A two-helix minibinder against a bacterial polyketide cyclase

The target was a bacterial polyketide cyclase, or possibly one domain of it, with this sequence: MAPHRSSTLAVTIDRPWQEVYDFAAEPANMVQWAAGLGNGFDGTGLEWIARDPGGNPIRITFTARNPFGVLDHDVHVDGRVVHVALRVMPNGDGAEVTFLLLQENGMTEEEYQRDAAAVRKDLETLKALLEKAA

The starting design was a minibinder of 68 residues: DEDDEEVDEMLARRQRRMRRMMEAYARRRSSGGEDSAAAALELLRAFRDFLIFLMAVAAFRELRRRRQ

Predicted starting complex, target first:
Amino acid sequence: MAPHRSSTLAVTIDRPWQEVYDFAAEPANMVQWAAGLGNGFDGTGLEWIARDPGGNPIRITFTARNPFGVLDHDVHVDGRVVHVALRVMPNGDGAEVTFLLLQENGMTEEEYQRDAAAVRKDLETLKALLEKAA
Amino acid sequence: DEDDEEVDEMLARRQRRMRRMMEAYARRRSSGGEDSAAAALELLRAFRDFLIFLMAVAAFRELRRRRQ
């Protein structure tokens, strides 16, 4: 299979990179905020499960804590998987957060551009919230 | 404070949107074929985006807690 088209999406955050990584790398930190889904978000360690109203699982496998800033995880639904390539690295006294988006799974150009825009918005939200907290 | 209220409102909106996406997936899953496959991929992408947003909220709350 030939390589897919790719986009590297990034945001620069004026916060120490270790702070960004430390808070983002712990799945348990997200549990209290996922409770609003109404069907639970349960797990231990690196393996977590949310369920749709029909009881169908959405499984998430997180990457273990590491010194390289890797926040990668897999999301599984109905035998399909998306790998999320999310990284944090130092940029001077701040942080650079990167997301690698691949045009995979038969994604149309329109879907790809919509997805890229949505990810950019979420990265900008991350930047805005972390810098606001300072 | 106003920043905490703003983040709570953002979170509530994203939770409602994610719930609606999950409900739509459950309905479309039973259709089978291409529609079921499309629905699964849409849900995967939506949940990925929701997780990124949750990371942002978690980090914001912890940083605010440490400064207060």

All structures and binding outcomes described here were computed predictions, and none was measured in the laboratory.

The binder's second helix supplied most of the interface. Its early turns lay against target strands bearing I58, I60, V75 and V82, and its later turns ran along target helices bearing F23, M30, W33 and L126. The first helix covered the target's W33 and L37 and formed salt bridges with its D122 and K132. Each candidate made one change to the current lead, the best design up to that point.

Candidate 1. The change was L to E at position 54 of the second helix, where leucine rested on the target's M30, W33 and A34. It was expected to lower affinity and was discarded. Glutamate lay against target M30, V31 and W33 and hydrogen-bonded to the backbone of Q32, W33 and A34. Those bonds probably could not repay the cost of stripping water from a charged group in a nonpolar site.

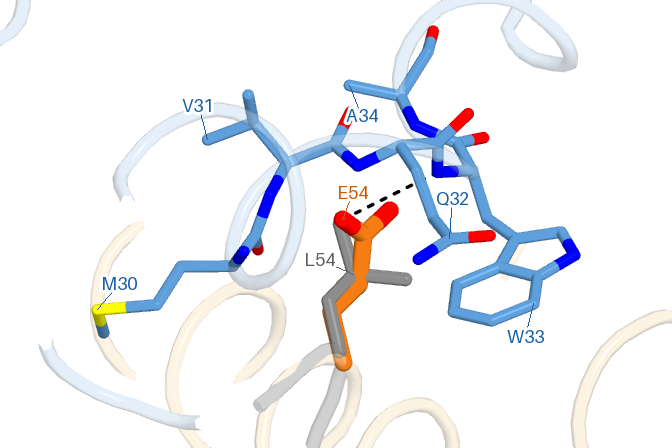
L to E at binder position 54, with the old side chain gray, the new one orange and target residues M30 to A34 blue. Here and below, any dashes link polar atoms that lie close in one sampled model; the text goes by what most predictions agree on, which may be fewer bonds.

Candidate 2. A to I at position 59 enlarged a second-helix residue that touched the target's F23 and L130. Predicted binding afterwards was, tentatively, unchanged, and alanine stayed. Isoleucine also reached target V20, but the binder's L63 and R66 lost contact with F23, so gains and losses may have cancelled.

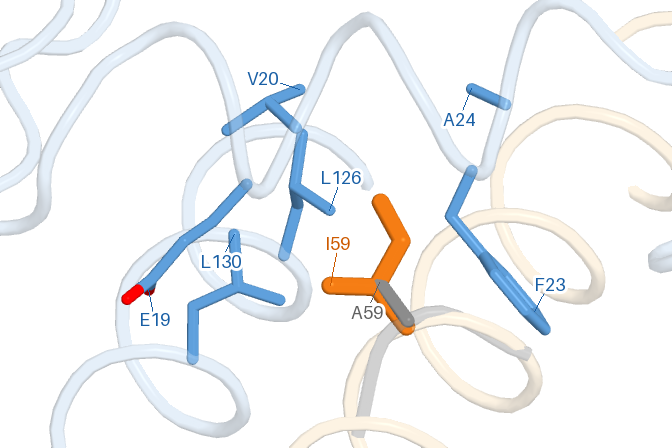
A to I at position 59, among target residues including V20, F23 and L130.

Candidate 3. F to I at position 53 replaced a ring midway along the second helix that leaned on the target's T125. The computed effect on binding was positive, and this design became the current lead. Isoleucine touched both D122 and T125 of the target, suggesting that a compact, branched side chain fitted this helical surface better. Farther away, the binder's R67 left the like charge of target R15 and hydrogen-bonded to the backbone of target A134, which may also have helped.

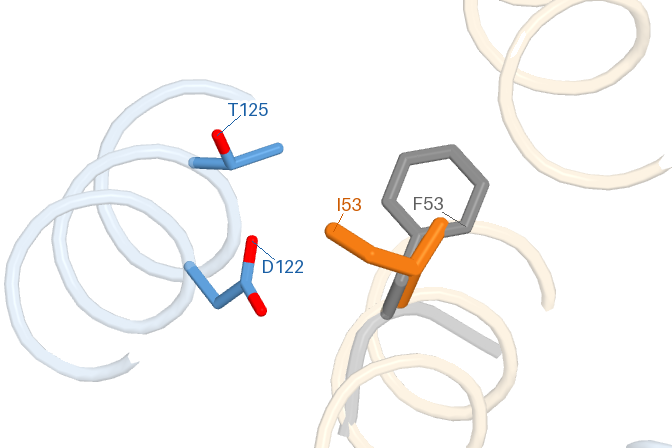
F to I at position 53, beside target D122 and T125.

Candidate 4. A to R at position 38 altered a site early in the second helix that had no persistent contact with the target. Modelling suggested that affinity remained where it was, and the change was not kept. Arginine found no lasting partner either. The binder's Y25 and R29 gained contacts with target D78, without evident benefit.

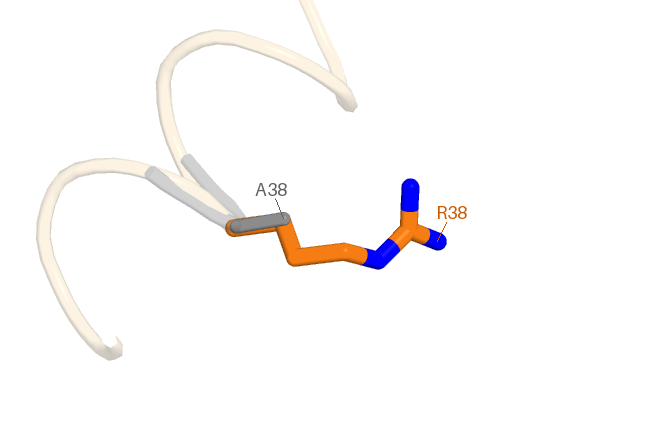
A to R at position 38, with no target residue near enough to be shown.

Candidate 5. Q to K at position 15 replaced a first-helix glutamine that touched the target's G36 and hydrogen-bonded to the backbone of its W33. Following the change, the modelled complex showed much the same binding, and the current lead stood. Lysine bonded to the backbone of target W33 and A35 and lay against A34. One hydrogen-bond donor apparently served about as well as the other.

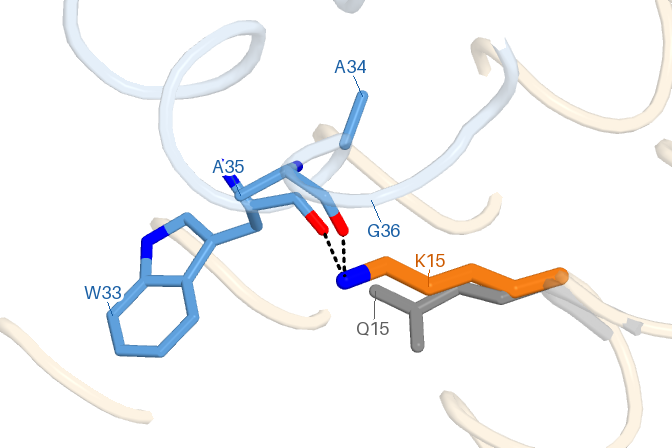
Q to K at position 15, beside target W33, A34, A35 and G36.

Candidate 6. R to W at position 67 changed the binder's penultimate residue, which rested on the target's A134 and bonded to its backbone. The variant was predicted to perform on par with the current lead and was set aside. Tryptophan only grazed target A133 and A134, which suggested that the lost hydrogen bond had been worth little.

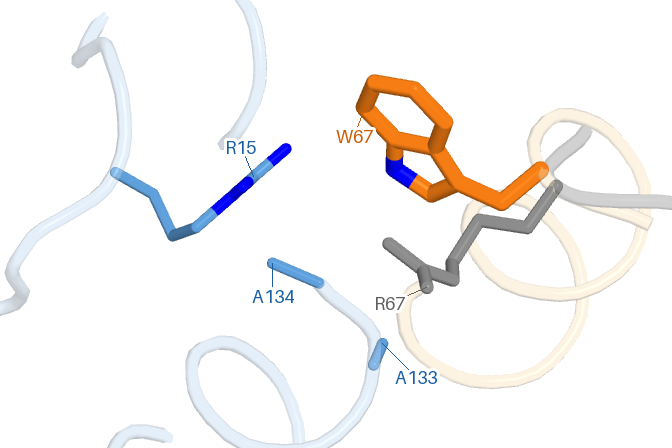
R to W at position 67, with target R15, A133 and A134.

Candidate 7. F to M at position 50 replaced a second-helix ring that lay against the target's L37. This was expected to lower affinity greatly, and phenylalanine was retained. Methionine turned to target W33 instead. Although some contacts formed elsewhere, the binder's E23, L54 and V57 parted from the target's P53, A34 and W33, respectively. The rigid ring may have both covered L37 and braced the surrounding packing in a way that a flexible chain could not.

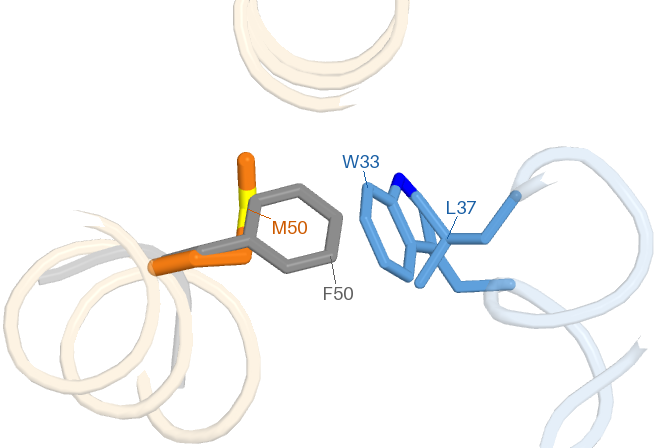
F to M at position 50, with target W33 and L37.

Candidate 8. R to S at position 67 shortened the side chain that touched and hydrogen-bonded to the target's A134. Binding after this change appeared unaltered in the prediction, so arginine remained. Serine merely brushed target A133, a further sign that size and charge probably mattered little at this end of the helix.

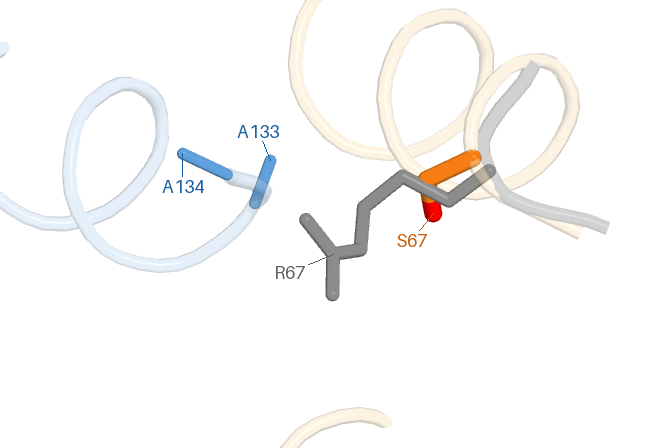
R to S at position 67, near target A133 and A134.

Candidate 9. L to F at position 44 changed a second-helix leucine nestled among the target's strand residues V75, H76, V77, R80 and V82. The predicted effect on binding was negative, and the change was dropped. Phenylalanine kept only V75 and V82, while the binder's L41 lost target R80 and its F47 lost target V75. The broad, flat ring probably fitted this surface less closely and disturbed its neighbours.

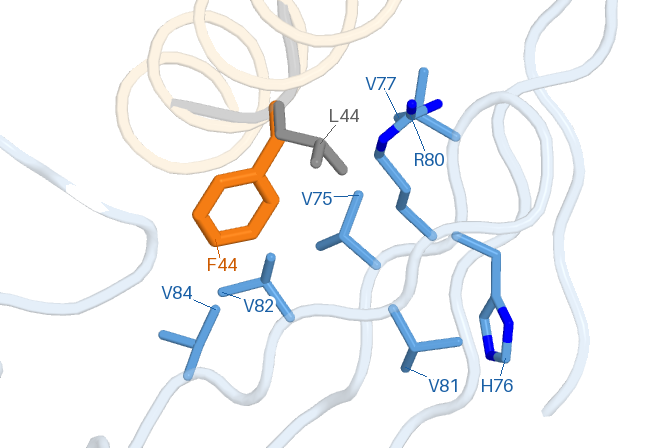
L to F at position 44, against target strand residues including V75, V77, R80 and V82.

Candidate 10. D to R at position 49 reversed the charge of a second-helix residue lying near the target's acidic D115 and D122. Modelling suggested that affinity was higher than before, and this design, which also carried I53, became the current lead. Arginine formed a salt bridge with target D115 and lay along A118 and V119, while the binder's I52 gained contact with target L123. Replacing repulsion with attraction was the likely cause, perhaps aided by packing from the longer side chain.

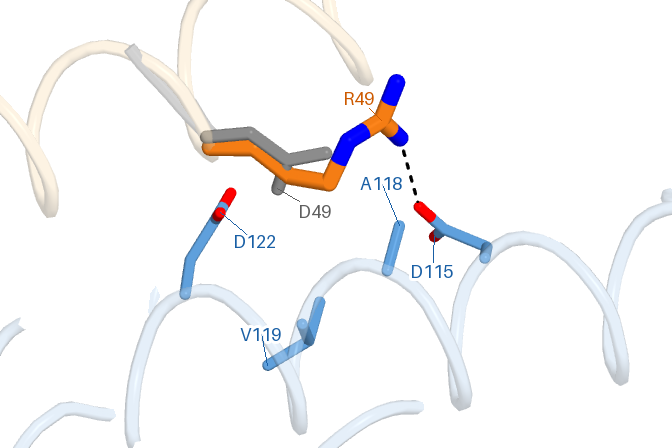
D to R at position 49, with target D115, A118, V119 and D122.

Candidate 11. R to Q at position 67 replaced an arginine that, in the current lead, now only skimmed the target's A133 and A134. Following the change, the complex showed similar computed binding, and glutamine was not adopted. It hydrogen-bonded to the backbone of target A133, but near the ends of both chains such a bond probably offered little advantage over bonding to water.

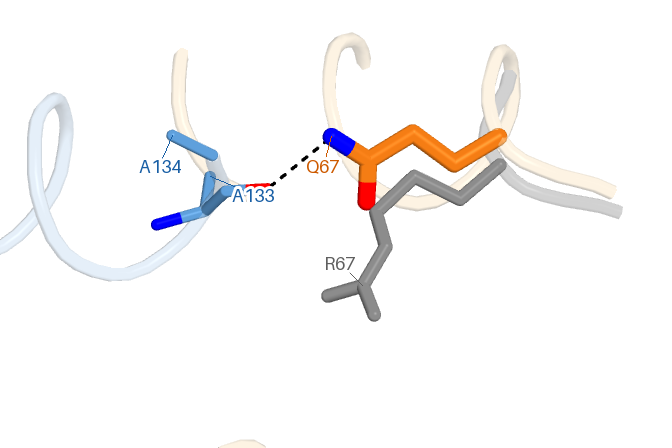
R to Q at position 67, near target A133 and A134.

Candidate 12. A to R at position 38 was tried again, now with R49 present, at an alanine that still had no regular partner on the target. The variant performed level with the current lead in the prediction and was not carried forward. Arginine again made no stable contact, consistent with a position outside the interface. The binder's M22 lost touch with target R51 at no apparent cost.

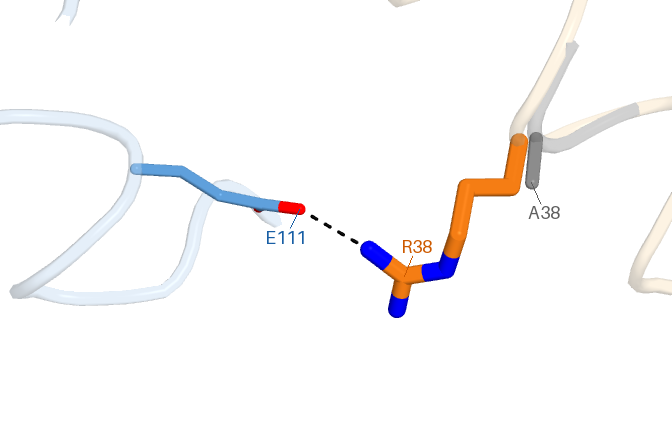
A to R at position 38, with target E111.

Candidate 13. L to I at position 43 moved the branch point of a second-helix side chain that met the target's I58 and V77. It was expected to leave affinity intact, and leucine stayed. Isoleucine held V77 but lost I58, a loss perhaps tolerated because the binder's M22 and F47 still covered that residue.

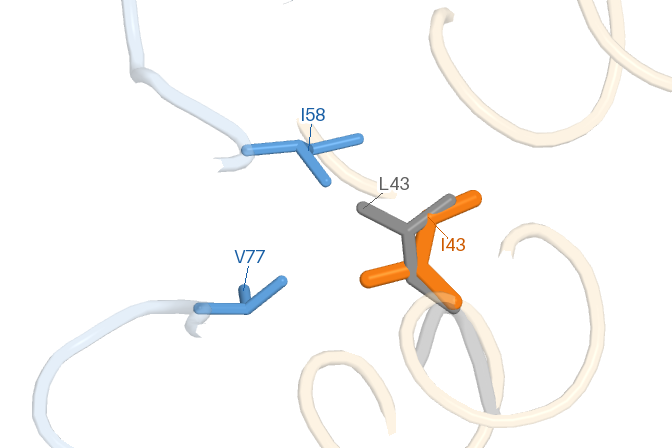
L to I at position 43, beside target I58 and V77.

Candidate 14. A to S at position 26 added a hydroxyl to a first-helix residue in faint contact with the target's D52, P53 and G54. The tentative prediction was of unchanged binding, and the current lead was retained. Serine settled against target D52 and hydrogen-bonded to the backbone of G54, possibly gaining no more than it gave up in interactions with water.

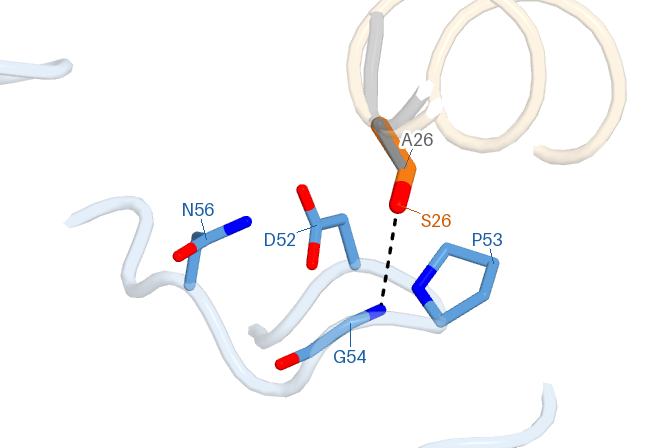
A to S at position 26, with target D52, P53, G54 and N56.

Candidate 15. R to N at position 67 put a short amide where arginine lightly touched the target's A133 and A134. The modelled effect on binding was neutral, and the change was left out. Like glutamine, asparagine bonded to the backbone of target A133, and the bond again seemed to count for little.

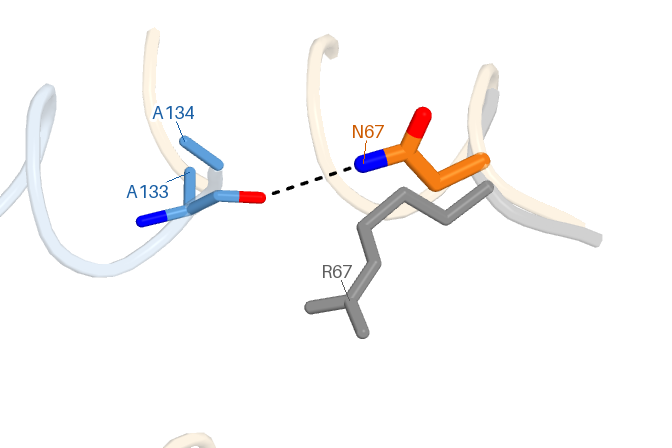
R to N at position 67, near target A133 and A134.

Candidate 16. Q to K at position 15 was repeated with R49 in place, where glutamine still met the target's G36 and the backbone of its W33. Modelling suggested that affinity stayed about where it was, so glutamine remained. Lysine bonded to the backbone of target W33 and A35 and touched A34 and L37. Any gain may have been offset as the binder's M22 left target R51 and its R29 lost a hydrogen bond to target N56.

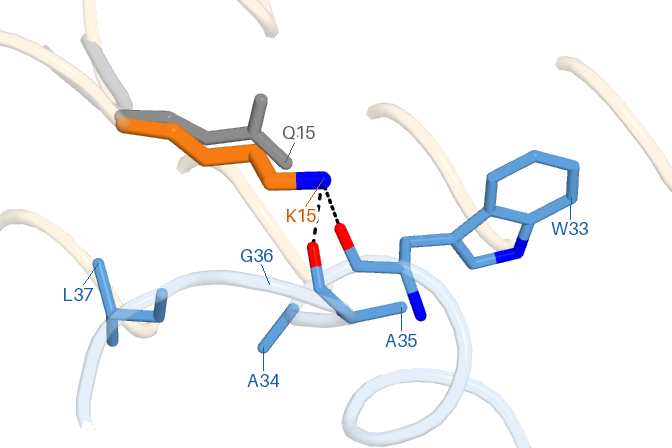
Q to K at position 15, alongside target residues W33 to L37.

The best design overall was candidate 10: DEDDEEVDEMLARRQRRMRRMMEAYARRRSSGGEDSAAAALELLRAFRRFLIILMAVAAFRELRRRRQ

It combined F to I at position 53 with D to R at position 49. It was predicted to bind far better than the starting design, and its interface was modelled with confidence.

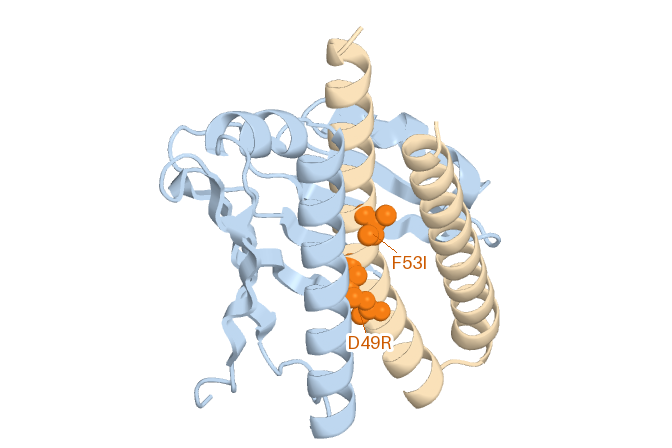
The final complex, with the target pale blue, the binder pale orange and the changed side chains I53 and R49 as orange spheres.

Against this target, the predictions favored a closely fitted nonpolar face on the binder's second helix. That meant leucine at 44 against the target's strands, phenylalanine at 50 over its L37, isoleucine at 53 beside its D122 and T125, and leucine at 54 against its M30 and W33. Shape seemed to matter as well as hydrophobicity, since a ring was strongly preferred to methionine at 50 but did less well than a branched side chain at 44 and 53.

The predictions also favored arginine over aspartate at binder position 49, facing the target's acidic helix. In the final model, the binder's R14, R45 and R48 formed further salt bridges with that helix, though their contributions were not tested. The changes tried at binder positions 15, 26, 38, 43, 59 and 67 made little predicted difference, even when they added hydrogen bonds. The choices to avoid, by these predictions, were an acid beside the target's D115 and D122, a carboxylate in the nonpolar site at binder position 54, a bulky ring at 44 and, above all, exchanging the ring at 50 for a flexible chain.